Designing a nanobody against a Cof subfamily hydrolase

The surface this nanobody covered was a mostly helical patch, rich in charged side chains and edged by loops, on a Cof subfamily protein (haloacid dehalogenase superfamily) from Selenomonadaceae. All structures and binding effects here were computed rather than measured.

Target: MLFKIVFSDIDGTLLNSQHELLPSTLKAIHRLREKNILFVPISARMPKAIVPILKELAVKAPIISYNGALILSAENEQLFSQKPAEQNCLSILKDIRTQWPQIVINYYCADDWYVEDLSDRLVKEEAAITGVTPLEASFQVLLNSGKLPHKLLCMCPPAICQQMEDVLTPCYPDFNIIRSSPTLLEIIDKSVSKAHAVKKFMELYNIPASQAIAFGDNYNDLDMLSTVGMGIAMGNAPLKVKTAAAQITSSNDADGIYNALRAIKLL

Starting nanobody: QVQLQESGGGLVQAGGSLRLSCAASGSSIEDAVAGWYRQAPGKQREFVAISSSLGNYYAGSVKGRFTISRDNAKNTVYLQMNSLEPEDTAVYYCNVLSDDGDYWGQGTQVTVSA

Backbone model:
Amino acid sequence: MLFKIVFSDIDGTLLNSQHELLPSTLKAIHRLREKNILFVPISARMPKAIVPILKELAVKAPIISYNGALILSAENEQLFSQKPAEQNCLSILKDIRTQWPQIVINYYCADDWYVEDLSDRLVKEEAAITGVTPLEASFQVLLNSGKLPHKLLCMCPPAICQQMEDVLTPCYPDFNIIRSSPTLLEIIDKSVSKAHAVKKFMELYNIPASQAIAFGDNYNDLDMLSTVGMGIAMGNAPLKVKTAAAQITSSNDADGIYNALRAIKLL
Amino acid sequence: QVQLQESGGGLVQAGGSLRLSCAASGSSIEDAVAGWYRQAPGKQREFVAISSSLGNYYAGSVKGRFTISRDNAKNTVYLQMNSLEPEDTAVYYCNVLSDDGDYWGQGTQVTVSA
Repeated sequence: MLFKIVFSDIDGTLLNSQHELLPSTLKAIHRLREKNILFVPISARMPKAIVPILKELAVKAPIISYNGALILSAENEQLFSQKPAEQNCLSILKDIRTQWPQIVINYYCADDWYVEDLSDRLVKEEAAITGVTPLEASFQVLLNSGKLPHKLLCMCPPAICQQMEDVLTPCYPDFNIIRSSPTLLEIIDKSVSKAHAVKKFMELYNIPASQAIAFGDNYNDLDMLSTVGMGIAMGNAPLKVKTAAAQITSSNDADGIYNALRAIKLL
Repeated sequence: QVQLQESGGGLVQAGGSLRLSCAASGSSIEDAVAGWYRQAPGKQREFVAISSSLGNYYAGSVKGRFTISRDNAKNTVYLQMNSLEPEDTAVYYCNVLSDDGDYWGQGTQVTVSA
């Protein structure tokens, strides 16, 4: 088989359970690049949070950020950007502020993270954890200037996070509103998905799906794994994800990426 | 038949230097990912350094002290180890990943005494 591109989710896939790159993964990705096979991370993370992983890999690579809302070339050029309509952003932000004035909203636009109150304890904690410095701004000013968000992230107590998801989802059908953890609610444009992003990327690079591999480990990877010619589930994935994939490899703690690429003789 | 032969290990005092060599036969290291790994007693094998067409890359614990290099004409990979510390004590393994396969040497012992 002739493959030209490998897509990989980051957390639970590219990174092991300790949030580190295994030496086998590093070796495998270097070998792919020597064979002129593209490697493209795809993640919910903003670009600034993906770049350190690429630096550790010592490769230049395109990035699919915000689960597909933003695609950047290896040269950091914007290849694709999907943001919600301004009216939808205005409506949902006003609604959130009216119903849940106590929660923290994080506003991500391209490679910038905005908050309305830098002094908030949750913001300071997130900045310390991620190593990314937020900027203080009025979201209304950002919207008026055309800086529409690729992602909104609400940080809220678990009961409120559940309530927000249940209330907002039916009211805002033009958004995907997803709890990524008990305390985190992610809001992105409805049209954004990992499958759509990998399809868009393959179209831009004139690569047929039959020449693409994807690695994933979770339910939000299902559509991507079915879209590429060789969708590979990590051994740590839920059974439903494994059943839907073309192949299953060992876990992210047991050289899963290396083992899969060796088994298909790509390395 | 591909073979990797490490040499240059031994006993050295802290602060000293050693140079490891890995001579490959039966497969070219040109266009290969060549590297060094090490295993201390009771621990898992860990990454030390990789040399590829993309450049040279190092584990954080050895960066600035160790240098990987290669001589394609001699089909040999080197690891220059400077400012050695007792925690560098391990068996060092050469690895070559090429179109011919993924090959490992038998290892060479490096012991750093306080």

Numbering is sequential along each chain and does not follow an antibody scheme.

The first mutant combined D31S in CDR1 with N56T in CDR2. Binder D31 made a backbone hydrogen bond to target R31, while N56 had no steady contact. The pair was predicted to stabilize the complex and was kept. S31 preserved the bond and T56 still had no lasting partner. Elsewhere, binder Y57 reached target E56 and binder D99 lost its salt bridge to target K35. These contacts did not clearly explain the gain.

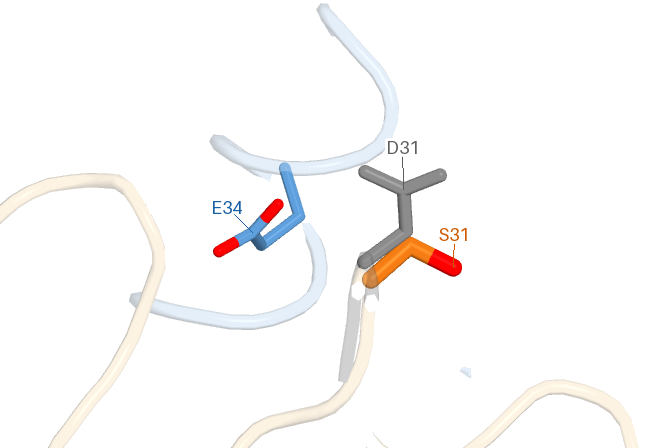
D31S near target E34, with the old side chain gray, the new one orange and target residues blue. Only one of the repeated predictions is pictured each time, with dashes for its possible hydrogen bonds; the description keeps to bonds found in a majority of the models.

Next came S31G with D102Y in CDR3. S31 had its backbone bond to target R31, and D102 formed a salt bridge with target K27 and a hydrogen bond with target Y258. Once both were introduced, the predicted interaction weakened greatly, and they were dropped. The nanobody could not be placed reliably, so lost charge pairing and a floppier CDR1 were only possible causes.

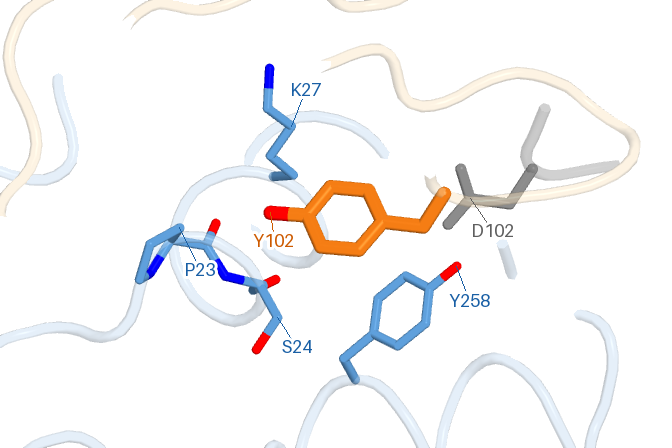
D102Y with target P23, S24, K27 and Y258.

L54V shortened a CDR2 side chain that rested against target R33. Relative to the best design so far, predicted affinity rose, and the change was carried forward. V54 lay against target H30 and V59, and binder S52 gained contact with target E34. The compact valine probably let the loop settle more snugly against the helix.

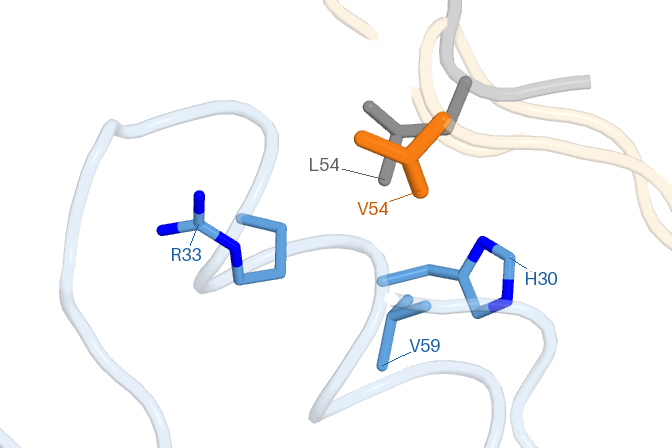
L54V with target H30, R33 and V59.

D99Q replaced a CDR3 aspartate that now formed salt bridges with target R31 and K35. With it, the target was expected to be held more weakly, so D99 stayed. Glutamine only grazed R31, and binder Y57 lost a hydrogen bond to target E56, although binder Y37 and I50 gained contacts. A neutral amide was probably a poor substitute beside two positive side chains.

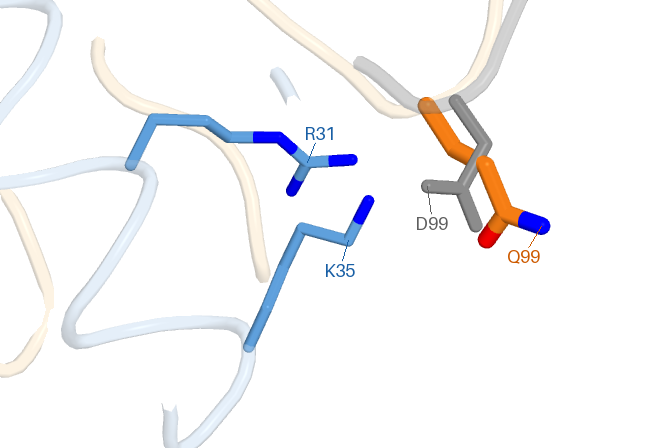
D99Q with target R31 and K35.

Y57S in CDR2 came with D100E in CDR3. Y57 leaned on target L26 and E56 and hydrogen bonded to the latter, while D100 had no steady partner. This mutant was predicted to bind better, and both changes were kept. S57 still touched L26 and bonded to the backbone of E56. Binder S98 gained a backbone bond to target R31, though binder V54 left target V59. Serine may have allowed a closer approach, but its effect was not isolated.

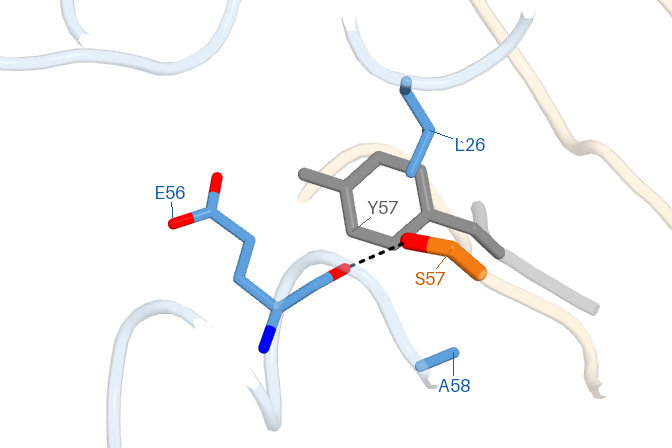
Y57S with target L26, E56 and A58.

S53A in CDR2 was paired with D99H. S53 made both backbone and side-chain hydrogen bonds to target E34, and D99 paired with target R31. The predicted outcome was a less stable complex, and neither was kept. A53 retained only the backbone bond, H99 scarcely reached R31, and binder S98 lost its bond to that arginine. Losing the acid probably hurt, as with D99Q, and the missing hydroxyl may have contributed.

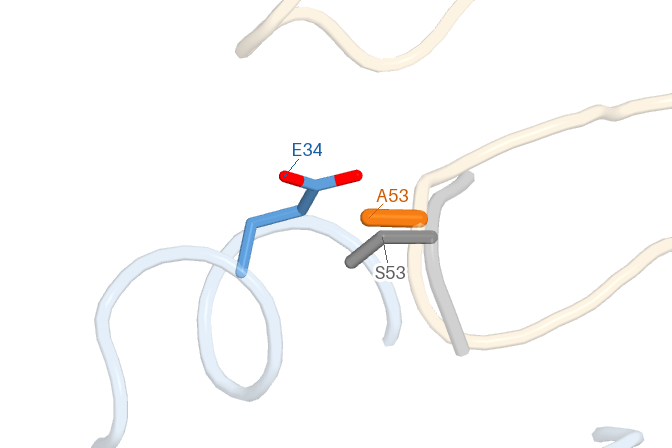
S53A with target E34.

G55I and T56S altered CDR2 neighbors that both brushed target A58, with G55 also skimming target H30. Once they were introduced, the modelled interaction weakened sharply, and both were discarded. I55 sat against H30 and A58, and S56 remained marginal. However, binder S52 lost its hydrogen bond and packing with H30, and binder V54 lost target R33. Bulk in place of glycine may have displaced the loop.

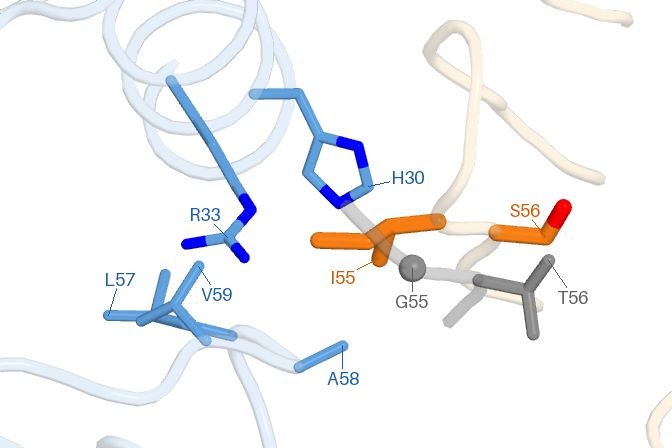
G55I and T56S with target H30, R33, L57, A58 and V59.

Another mutant joined S53V to L97M in CDR3. S53 bonded to target E34, and L97 nestled among target K27, R31 and L267. Predicted affinity fell below that of the best design so far, which was retained. V53 touched E34 and kept the backbone bond but had no hydroxyl to offer, while M97 exchanged L267 for target Y258. Either the lost bond or the altered packing could have been responsible.

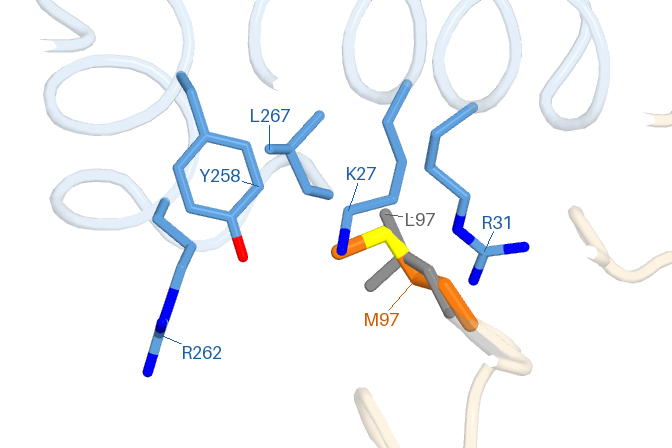
L97M with target K27, R31, Y258, R262 and L267.

S98T and D102E both lay in CDR3, where S98 made its backbone bond to target R31 and D102 engaged target K27 and Y258. With these changes, the target was expected to be held more weakly, so they were left out. E102 kept both interactions and binder D99 regained target K35, but T98 lost the backbone bond and only grazed target R31 and L267. Threonine's branch may have shifted the loop, though the longer acid could also have carried a cost.

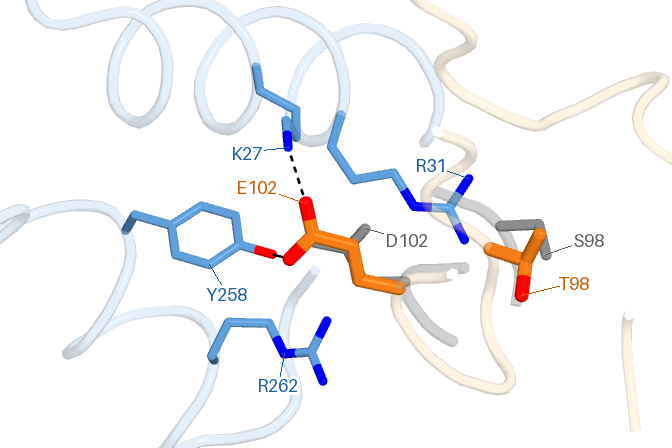
D102E and S98T with target K27, R31, Y258 and R262.

S57H was tried with the reversion E100D. S57 touched target L26 and bonded to the backbone of target E56, while E100 had no steady contact. The mutant was predicted to bind worse and was dropped. H57 kept both interactions and added packing against E56, and D100 remained unengaged, so the contacts did not explain the decline.

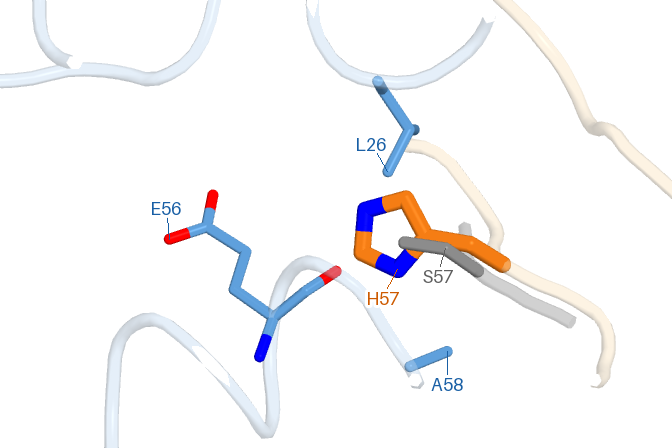
S57H with target L26, E56 and A58.

S31A and S98G replaced two serines that each made a backbone hydrogen bond to target R31. The pair left the predicted stability of the complex about unchanged and was not adopted. Both bonds survived, suggesting that the main chain mattered more than the hydroxyl at these positions.

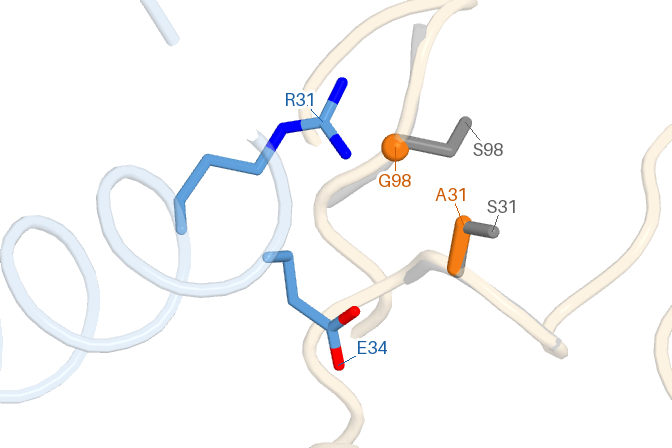
S31A and S98G with target R31 and E34.

V33N in CDR1 came with G55Y. V33 sat against target H30 and R31, and G55 lightly touched target H30 and A58. Once these were introduced, the predicted interaction became far weaker, and neither was kept. No dependable binding arrangement emerged. A polar amide at a packing position and a large ring replacing glycine were both plausible causes.

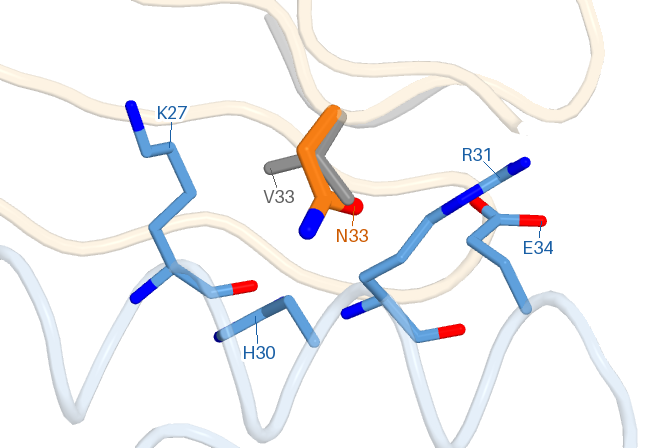
V33N, laid onto the earlier design's pose, with target K27, H30, R31 and E34.

S98R was tried alone, replacing a serine with a backbone bond to target R31. Compared with the best design so far, predicted affinity was lower, so serine stayed. R98 lost the bond and only skimmed target R31, R262 and L267, although binder D99 regained target K35. As with threonine, a larger side chain may have disturbed the backbone, here also bringing positive charge near two arginines.

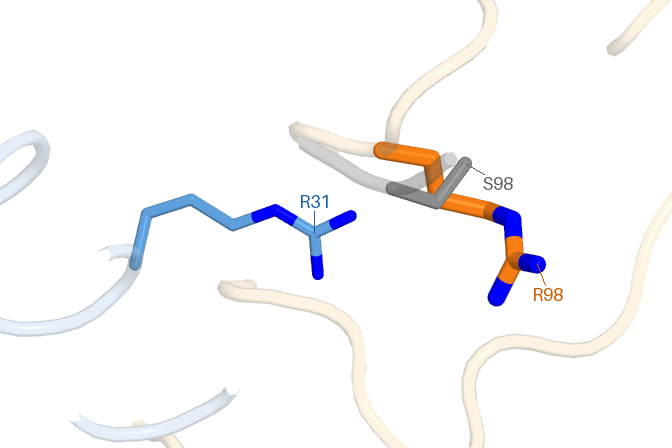
S98R with target R31.

V33A and S52G trimmed two residues in contact with target H30. V33 also touched target R31, while S52 hydrogen bonded to H30 and lay against target E34. With both changes, the target was expected to be held far more weakly, and they were rejected. A33 and G52 made only glancing contacts, binder S57 left target L26, and binder S98 lost its bond to R31. Binder Y37 reached target P23, which apparently could not offset the thinner packing around H30.

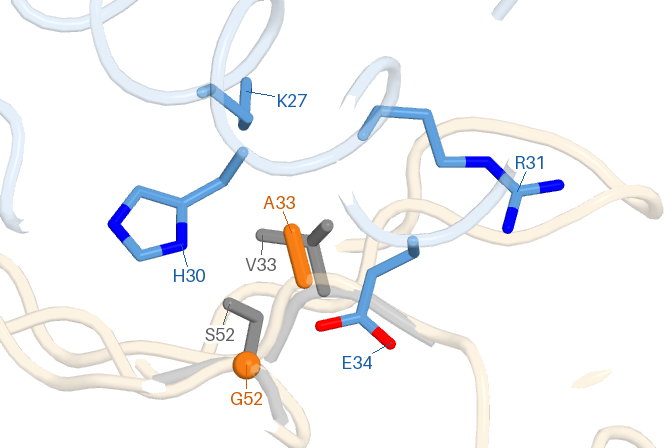
V33A and S52G with target K27, H30, R31 and E34.

I50Q and S53R changed CDR2, where I50 rested on target L26 and K27 and S53 bonded to target E34. This mutant was predicted to bind far worse and was not kept. R53 retained the backbone bond and formed a salt bridge with E34, and binder V54 regained target V59. However, Q50 lost K27, and binder S57 lost both target L26 and E56. The new charge pair seemingly could not compensate for a poorly seated CDR2.

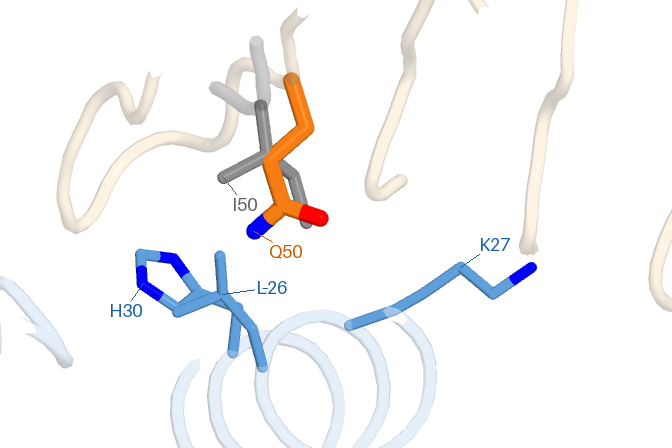
I50Q with target L26, K27 and H30.

The best design overall was the fifth mutant, carrying D31S, L54V, N56T, Y57S and D100E. It was predicted to bind far better than the start, with a confidently modelled interface.

Final nanobody: QVQLQESGGGLVQAGGSLRLSCAASGSSIESAVAGWYRQAPGKQREFVAISSSVGTSYAGSVKGRFTISRDNAKNTVYLQMNSLEPEDTAVYYCNVLSDEGDYWGQGTQVTVSA

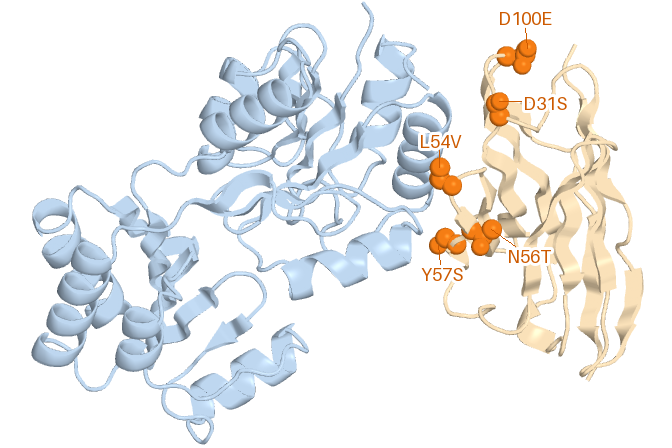
The final complex, with the target pale blue, the binder pale orange and side chains differing from the start shown as orange spheres.

The predictions favored hydrophobic side chains at binder V33, F47, I50, V54 and L97, covering target P23, L26 and H30 and lying along K27, R31 and R33. They favored acids at binder D99 and D102, facing target R31 and K27, with binder N95 also bonding to that lysine. Small hydrogen-bonding residues suited binder S52, S53 and S57, opposite target H30, E34 and the E56 backbone. They disfavored removing those acids, enlarging binder G55 or S98, making binder V33 or I50 polar, and trimming the side chains around target H30, though most of these warnings came from paired changes.